A protein surface that mixes exposed hydrophobic side chains with many lysines and arginines poses a double problem: a binder must cover the nonpolar patches without stranding charged groups away from water. The target here, a bacterial capsular biosynthesis protein, presented such a surface to a 63-residue minibinder.

Target sequence: MLKILVACHRPYRLPHKEPYLPIEVGAQKRADLHLGGVRDSEGVNISQKNPNYCELTALYWARHNLPETATAVGLTHYRRYFGIKKTSDPLKDIFSLSDWTEFLKESPVILPPKRNYFIETVESQYVHAHHRQDIETLRAVLSEKHSEYLPAFEKLMSGKKTHILNMFVMRRDLFNQYCDWLFDVLFEVEKRLDISSYSVNDARVFGFLSERLLDVWLNTNNISYIEKPVVLTEKINWIKKGSSFILRKLGIKR

Starting binder sequence: SPPSFNDEEQAIFFEFLAKSPIGKARYDKAMSLVQAGAPDSEIDAAFLDLFASKEFLAFLAKR

Predicted complex (target, then binder):
Amino acid sequence: MLKILVACHRPYRLPHKEPYLPIEVGAQKRADLHLGGVRDSEGVNISQKNPNYCELTALYWARHNLPETATAVGLTHYRRYFGIKKTSDPLKDIFSLSDWTEFLKESPVILPPKRNYFIETVESQYVHAHHRQDIETLRAVLSEKHSEYLPAFEKLMSGKKTHILNMFVMRRDLFNQYCDWLFDVLFEVEKRLDISSYSVNDARVFGFLSERLLDVWLNTNNISYIEKPVVLTEKINWIKKGSSFILRKLGIKR
Amino acid sequence: SPPSFNDEEQAIFFEFLAKSPIGKARYDKAMSLVQAGAPDSEIDAAFLDLFASKEFLAFLAKR
């Protein structure tokens, strides 16, 4: 049976039909919020780490608490789903259980399309947006404790394309292996990295780093995948967010 | 402070700049005006020329 987790942290219109399973993330600190699904604070969890790990707290919960009858596991977010835009209602455009059954016959892993940065490397884009020491600490952890992954990491970081969403569907055995590796890496980075001075956004560092680790894991382990389109549930205010991006990039206050 | 682009939004925007010479020129103009400390009205106009342009809107619609 397929379970696609839908990470959510506020009231929102969510899919409640198979294969979609809403999960409230960061639930340890939100006792009165109830979304009608599971909460990442139940069972074995890292819910209190949600400000730094973001939707990865849903992954950790799933790795330790989903029953063995879940033979494929996915992760999405309440603002984005796998689907094909056809209507004005994004929740009518998301893939059905029958679509997923066909995709999983084709491949053990389904990802969104890669993002192409075109004008900078993956590493350069990260450093311009966040803190260089995040990448250097991750590099050190890989070099010291996961050295077989370092060649794929350096190739990814010097390239211009990567999967940057923590979105996927994969077979349960691959999901378990990825989660075990991912959290081993990220918990070690957490021990070494001082984020006490980070902004709220930059403190989401382990969520950001995981977006650069999925391809490293897939490539090192020679795991094939297919790509499927994504639909968004919200319109982006491109003028407001874009103007803010340019001003902040240049250090200008208005 | 108003929210800025997240990583996905930056990647989408950088893709546009790479595929649209007119988009890149508008970006460069906006960067230049901000760096020069131009009047807010000039900077705001450059932001509109970039982010509300038919080229950018068409690019977004194709995604």

All structures and binding outcomes were computed, not measured. Each mutant was made from, and compared with, the best design so far, called the template.

## Mutant 1

With D to K at position 7 and F to E at position 14, both in helix 1, the predicted affinity for the target fell. One mutation reversed a charge and the other replaced an aromatic ring with an acid. Neither design could be placed reliably on the target, so no contacts explained the result.

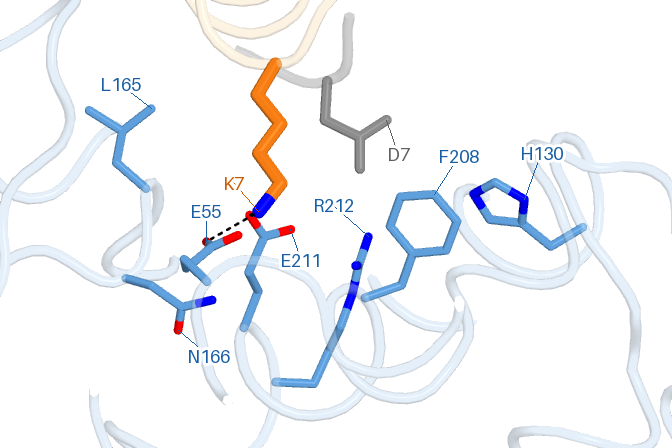
D to K at position 7, with the old side chain gray, the new one orange, and target residues including H130, E211 and R212 blue. Throughout, dashed lines are the polar contacts of just the one model drawn; the discussion ignores those that don't recur across predictions.

## Mutant 2

The mutant with S to D at position 1 and M to V at position 31, modelled in complex with the target, was seemingly a far stronger binder. V31, in helix 2, rested against target L250, a suitable nonpolar partner, while the terminal D1 only grazed target S199 and R248. Neither mutation could be credited alone, and both entered the template.

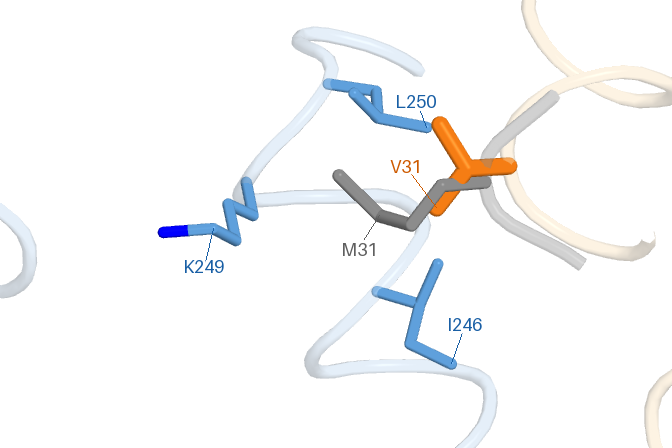
M to V at position 31, with target I246, K249 and L250.

## Mutant 3

F to L at position 5 and F to Y at position 14 together seemed to enhance predicted affinity. L5, in the opening loop, kept the contacts with target W238, K241, G242 and F245. Y14 still lay against target Y117, I119, E120 and F245, and added a hydrogen bond to E120.

Elsewhere, binder D7 gained hydrogen bonds to target Y117 and H130, while binder E9 and K19 lost packing against target K241 and F118, respectively. The added polar bonds may have outweighed these losses. Both mutations were carried forward.

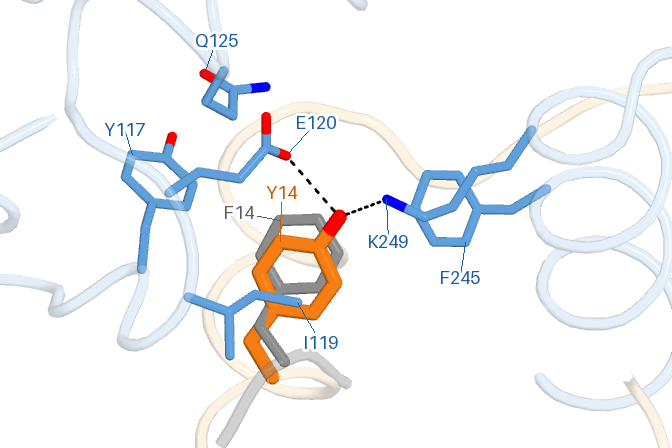
F to Y at position 14, with target Y117, I119, E120 and F245.

## Mutant 4

With S to D at position 4 and D to P at position 7, predicted affinity fell sharply. D4, in the loop, formed a salt bridge with target R248. D7 had made hydrogen bonds to target Y117, Q125 and H130 and a salt bridge with R212, whereas proline merely touched target I164. Losing this network was a likely cause, although the two mutations were not separated.

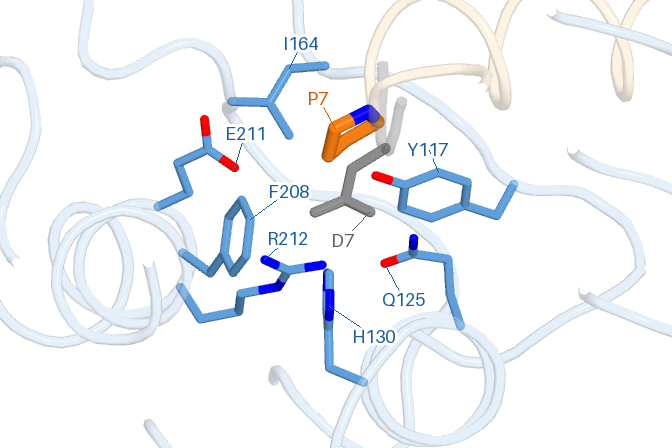
D to P at position 7, with target Y117, Q125, H130, I164 and R212.

## Mutant 5

The mutant with A to R at position 18 was, as modelled, a far weaker binder. Alanine, in helix 1, had sat against target F118. Arginine kept that contact and reached target N116, but binder D7 lost its hydrogen bonds to target Y117 and H130. The long, charged side chain may have disturbed the seating of the helix.

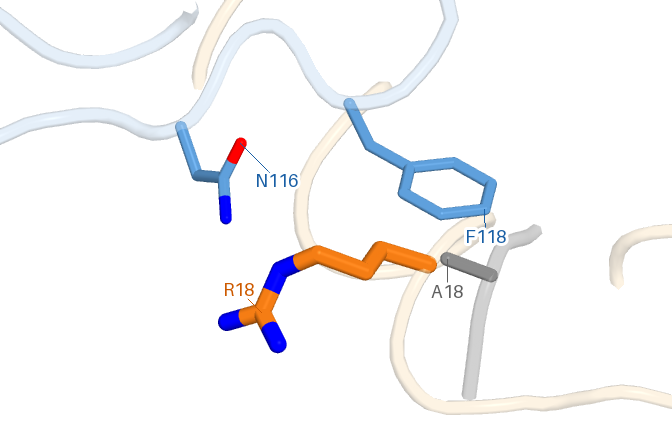
A to R at position 18, with target N116 and F118.

## Mutant 6

E to Y at position 8 seemed to diminish predicted affinity greatly. This helix 1 glutamate had formed a salt bridge with target R115 while lying against R115, I164 and L165. Tyrosine kept the packing and added target L232, but could not pair with the charge. The binder also shifted, rearranging its N-terminal contacts. Extra nonpolar surface was apparently no substitute for the salt bridge.

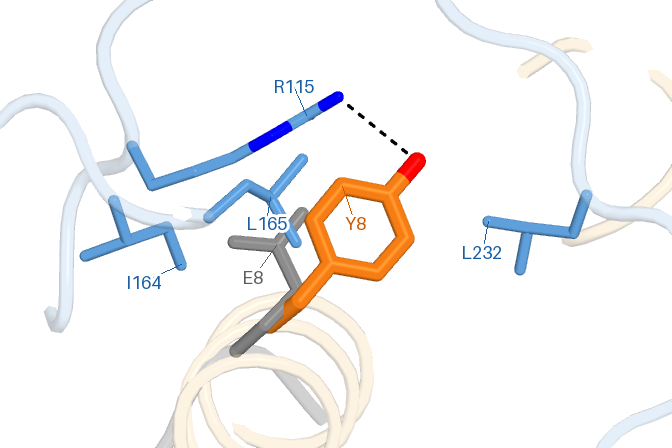
E to Y at position 8, with target R115, I164, L165 and L232.

## Mutant 7

With Q to M at position 35, the computed affinity fell. Glutamine, in helix 2, had only brushed target L250, whereas methionine packed against it. That pairing looked chemically reasonable, and the contacts did not explain the decline.

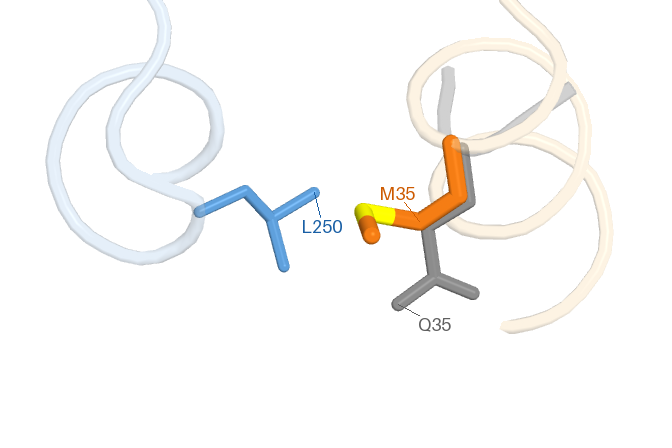
Q to M at position 35, with target L250.

## Mutant 8

The mutant with D to K at position 40, modelled with the target, was seemingly no different as a binder. Reversing this charge in helix 3 removed a salt bridge with target R254, and binder D44 lost its bridge to the same arginine. Lysine found no lasting partner, so these ion pairs probably contributed little. The template kept D40.

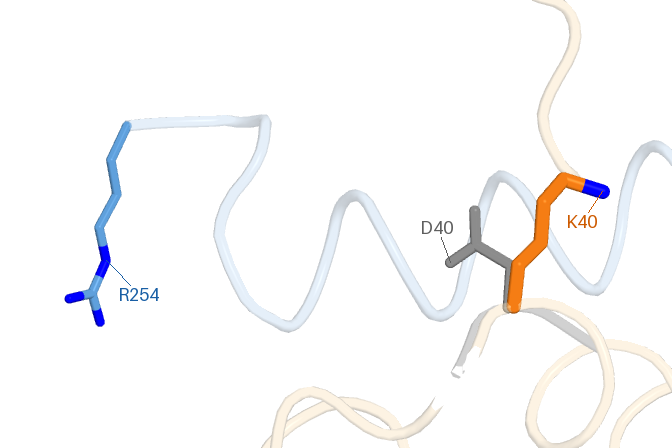
D to K at position 40, with target R254.

## Mutant 9

D to S at position 7 and A to G at position 52 seemed to diminish predicted affinity greatly. Serine made a hydrogen bond to target R212, but lacked the salt bridge and the bonds to target Y117, Q125 and H130. Position 52 scarcely reached target I239 before or after. The lost network was the likelier cause, though glycine could also have loosened helix 3.

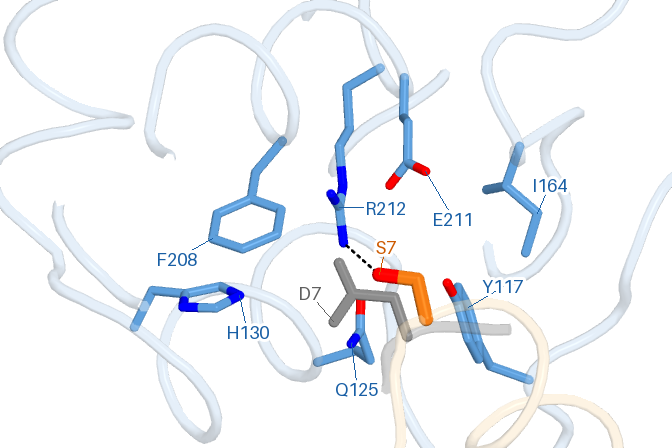
D to S at position 7, with target Y117, Q125, H130 and R212.

## Mutant 10

With F to Y at position 47, predicted affinity dropped. Phenylalanine, in helix 3, had covered target S243, I246 and L247. In the mutant, neither Y47 nor binder V34 packed against L247, and other contacts changed farther away. The added hydroxyl may have been ill suited to this largely nonpolar patch.

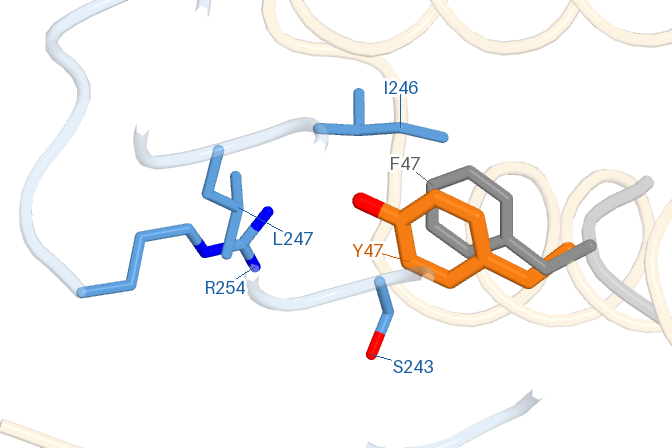
F to Y at position 47, with target S243, I246 and L247.

## Mutant 11

The mutant with R to Q at position 63 appeared to be a far stronger binder in the modelled complex. The C-terminal arginine had held its positive charge close to target R115. Neutral glutamine formed a hydrogen bond with R115 instead, and binder I12 gained packing against the same residue. Replacing repulsion with attraction probably explained the gain. Q63 joined the template.

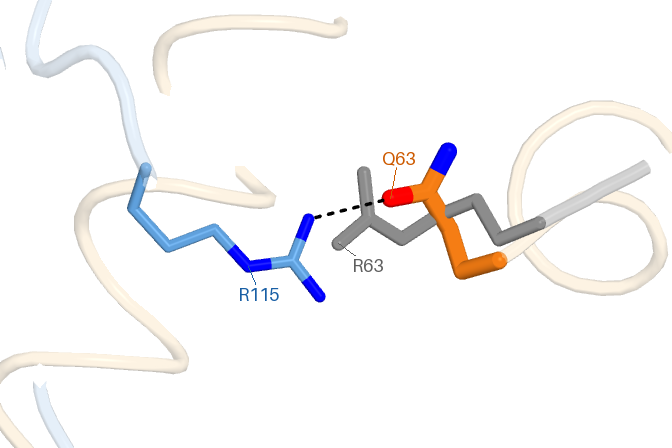
R to Q at position 63, with target R115.

## Mutant 12

D to E at position 7 and Y to F at position 14 seemed to weaken predicted binding severely. Glutamate kept the bonds to target H130 and R212, but lost those to Y117 and Q125. Phenylalanine preserved the ring packing but gave up the hydrogen bond to target E120. This mutant alone could not show which loss mattered.

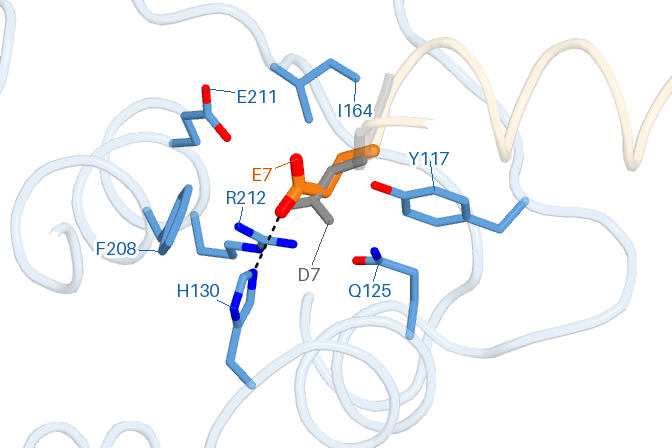
D to E at position 7, with target Y117, Q125, H130, I164 and R212.

## Mutant 13

With D to E at position 7 alone, predicted affinity fell steeply. The salt bridge with target R212 remained, as did the nearby like charge of target E211, but the hydrogen bonds to target Y117, Q125 and H130 disappeared. Negative charge was apparently not enough, and one extra methylene seemed to spoil the fit.

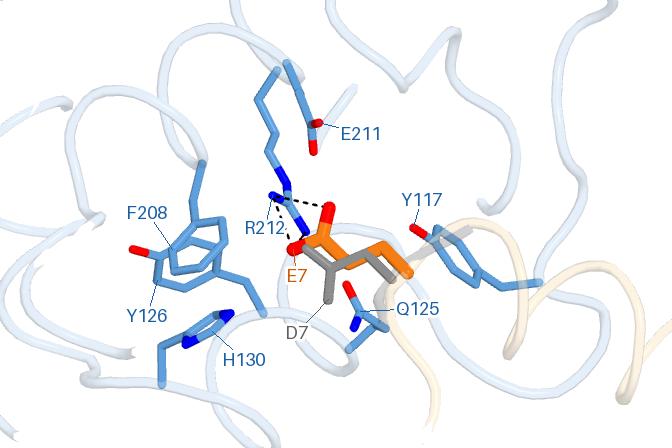
D to E at position 7, with target Y117, Q125, H130, E211 and R212.

## Mutant 14

The mutant with Y to F at position 14 and F to M at position 47 was modelled as binding about as well as the template. F14 lost the hydrogen bond to target E120, binder K19 regained contact with target F118, and methionine maintained the packing on target S243, I246 and L247. Unless opposing effects cancelled, the hydroxyl at position 14 and the ring at position 47 were both dispensable. Neither mutation was retained.

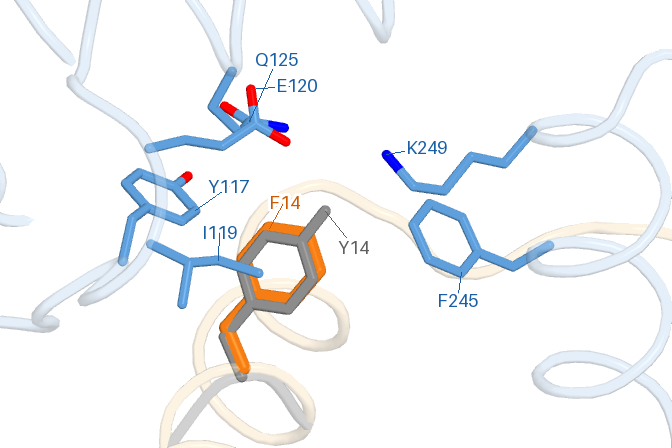
Y to F at position 14, with target Y117, I119, E120 and F245.

## Mutant 15

I to L at position 12 seemed to diminish predicted affinity. Both isomers lay against target R115 and W238 from helix 1, so the contacts offered no explanation. The branching of isoleucine may simply have fitted better.

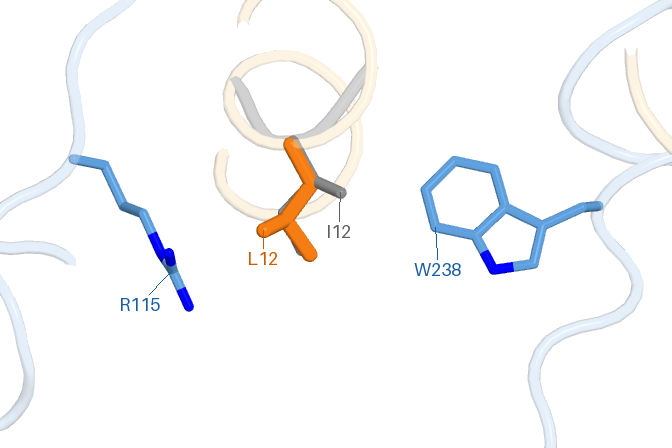
I to L at position 12, with target R115 and W238.

## The resulting design

Mutant 11 was the best overall and was predicted to bind far more strongly than the starting design. It carried S to D at position 1, F to L at position 5, F to Y at position 14, M to V at position 31 and R to Q at position 63.

Final binder sequence: DPPSLNDEEQAIFYEFLAKSPIGKARYDKAVSLVQAGAPDSEIDAAFLDLFASKEFLAFLAKQ

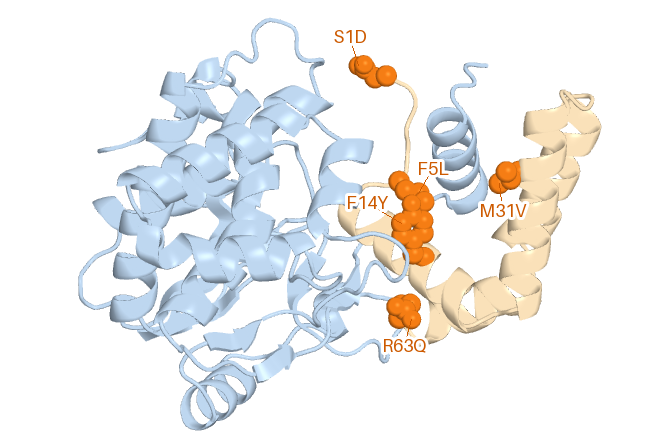
The final complex, with the target pale blue, the binder pale orange, and side chains that differ from the start as orange spheres.

The predictions favored two acids in binder helix 1: aspartate at position 7, bonded to target Y117, Q125, H130 and R212, and glutamate at position 8, paired with target R115. On the same helix they favored isoleucine at position 12, an aromatic ring at position 14 and a small residue at position 18. Position 63, facing target R115, did better with a neutral hydrogen-bonding side chain.

Along the target helix from W238 to L250, the favored designs placed nonpolar side chains: leucine at position 5 and valine at position 31, each tested only alongside another mutation, and phenylalanine or possibly methionine at position 47. The charge at position 40 mattered little. The predictions argued against replacing D7, even with glutamate, and against arginine at positions 18 and 63, tyrosine at positions 8 and 47, leucine at position 12 and methionine at position 35.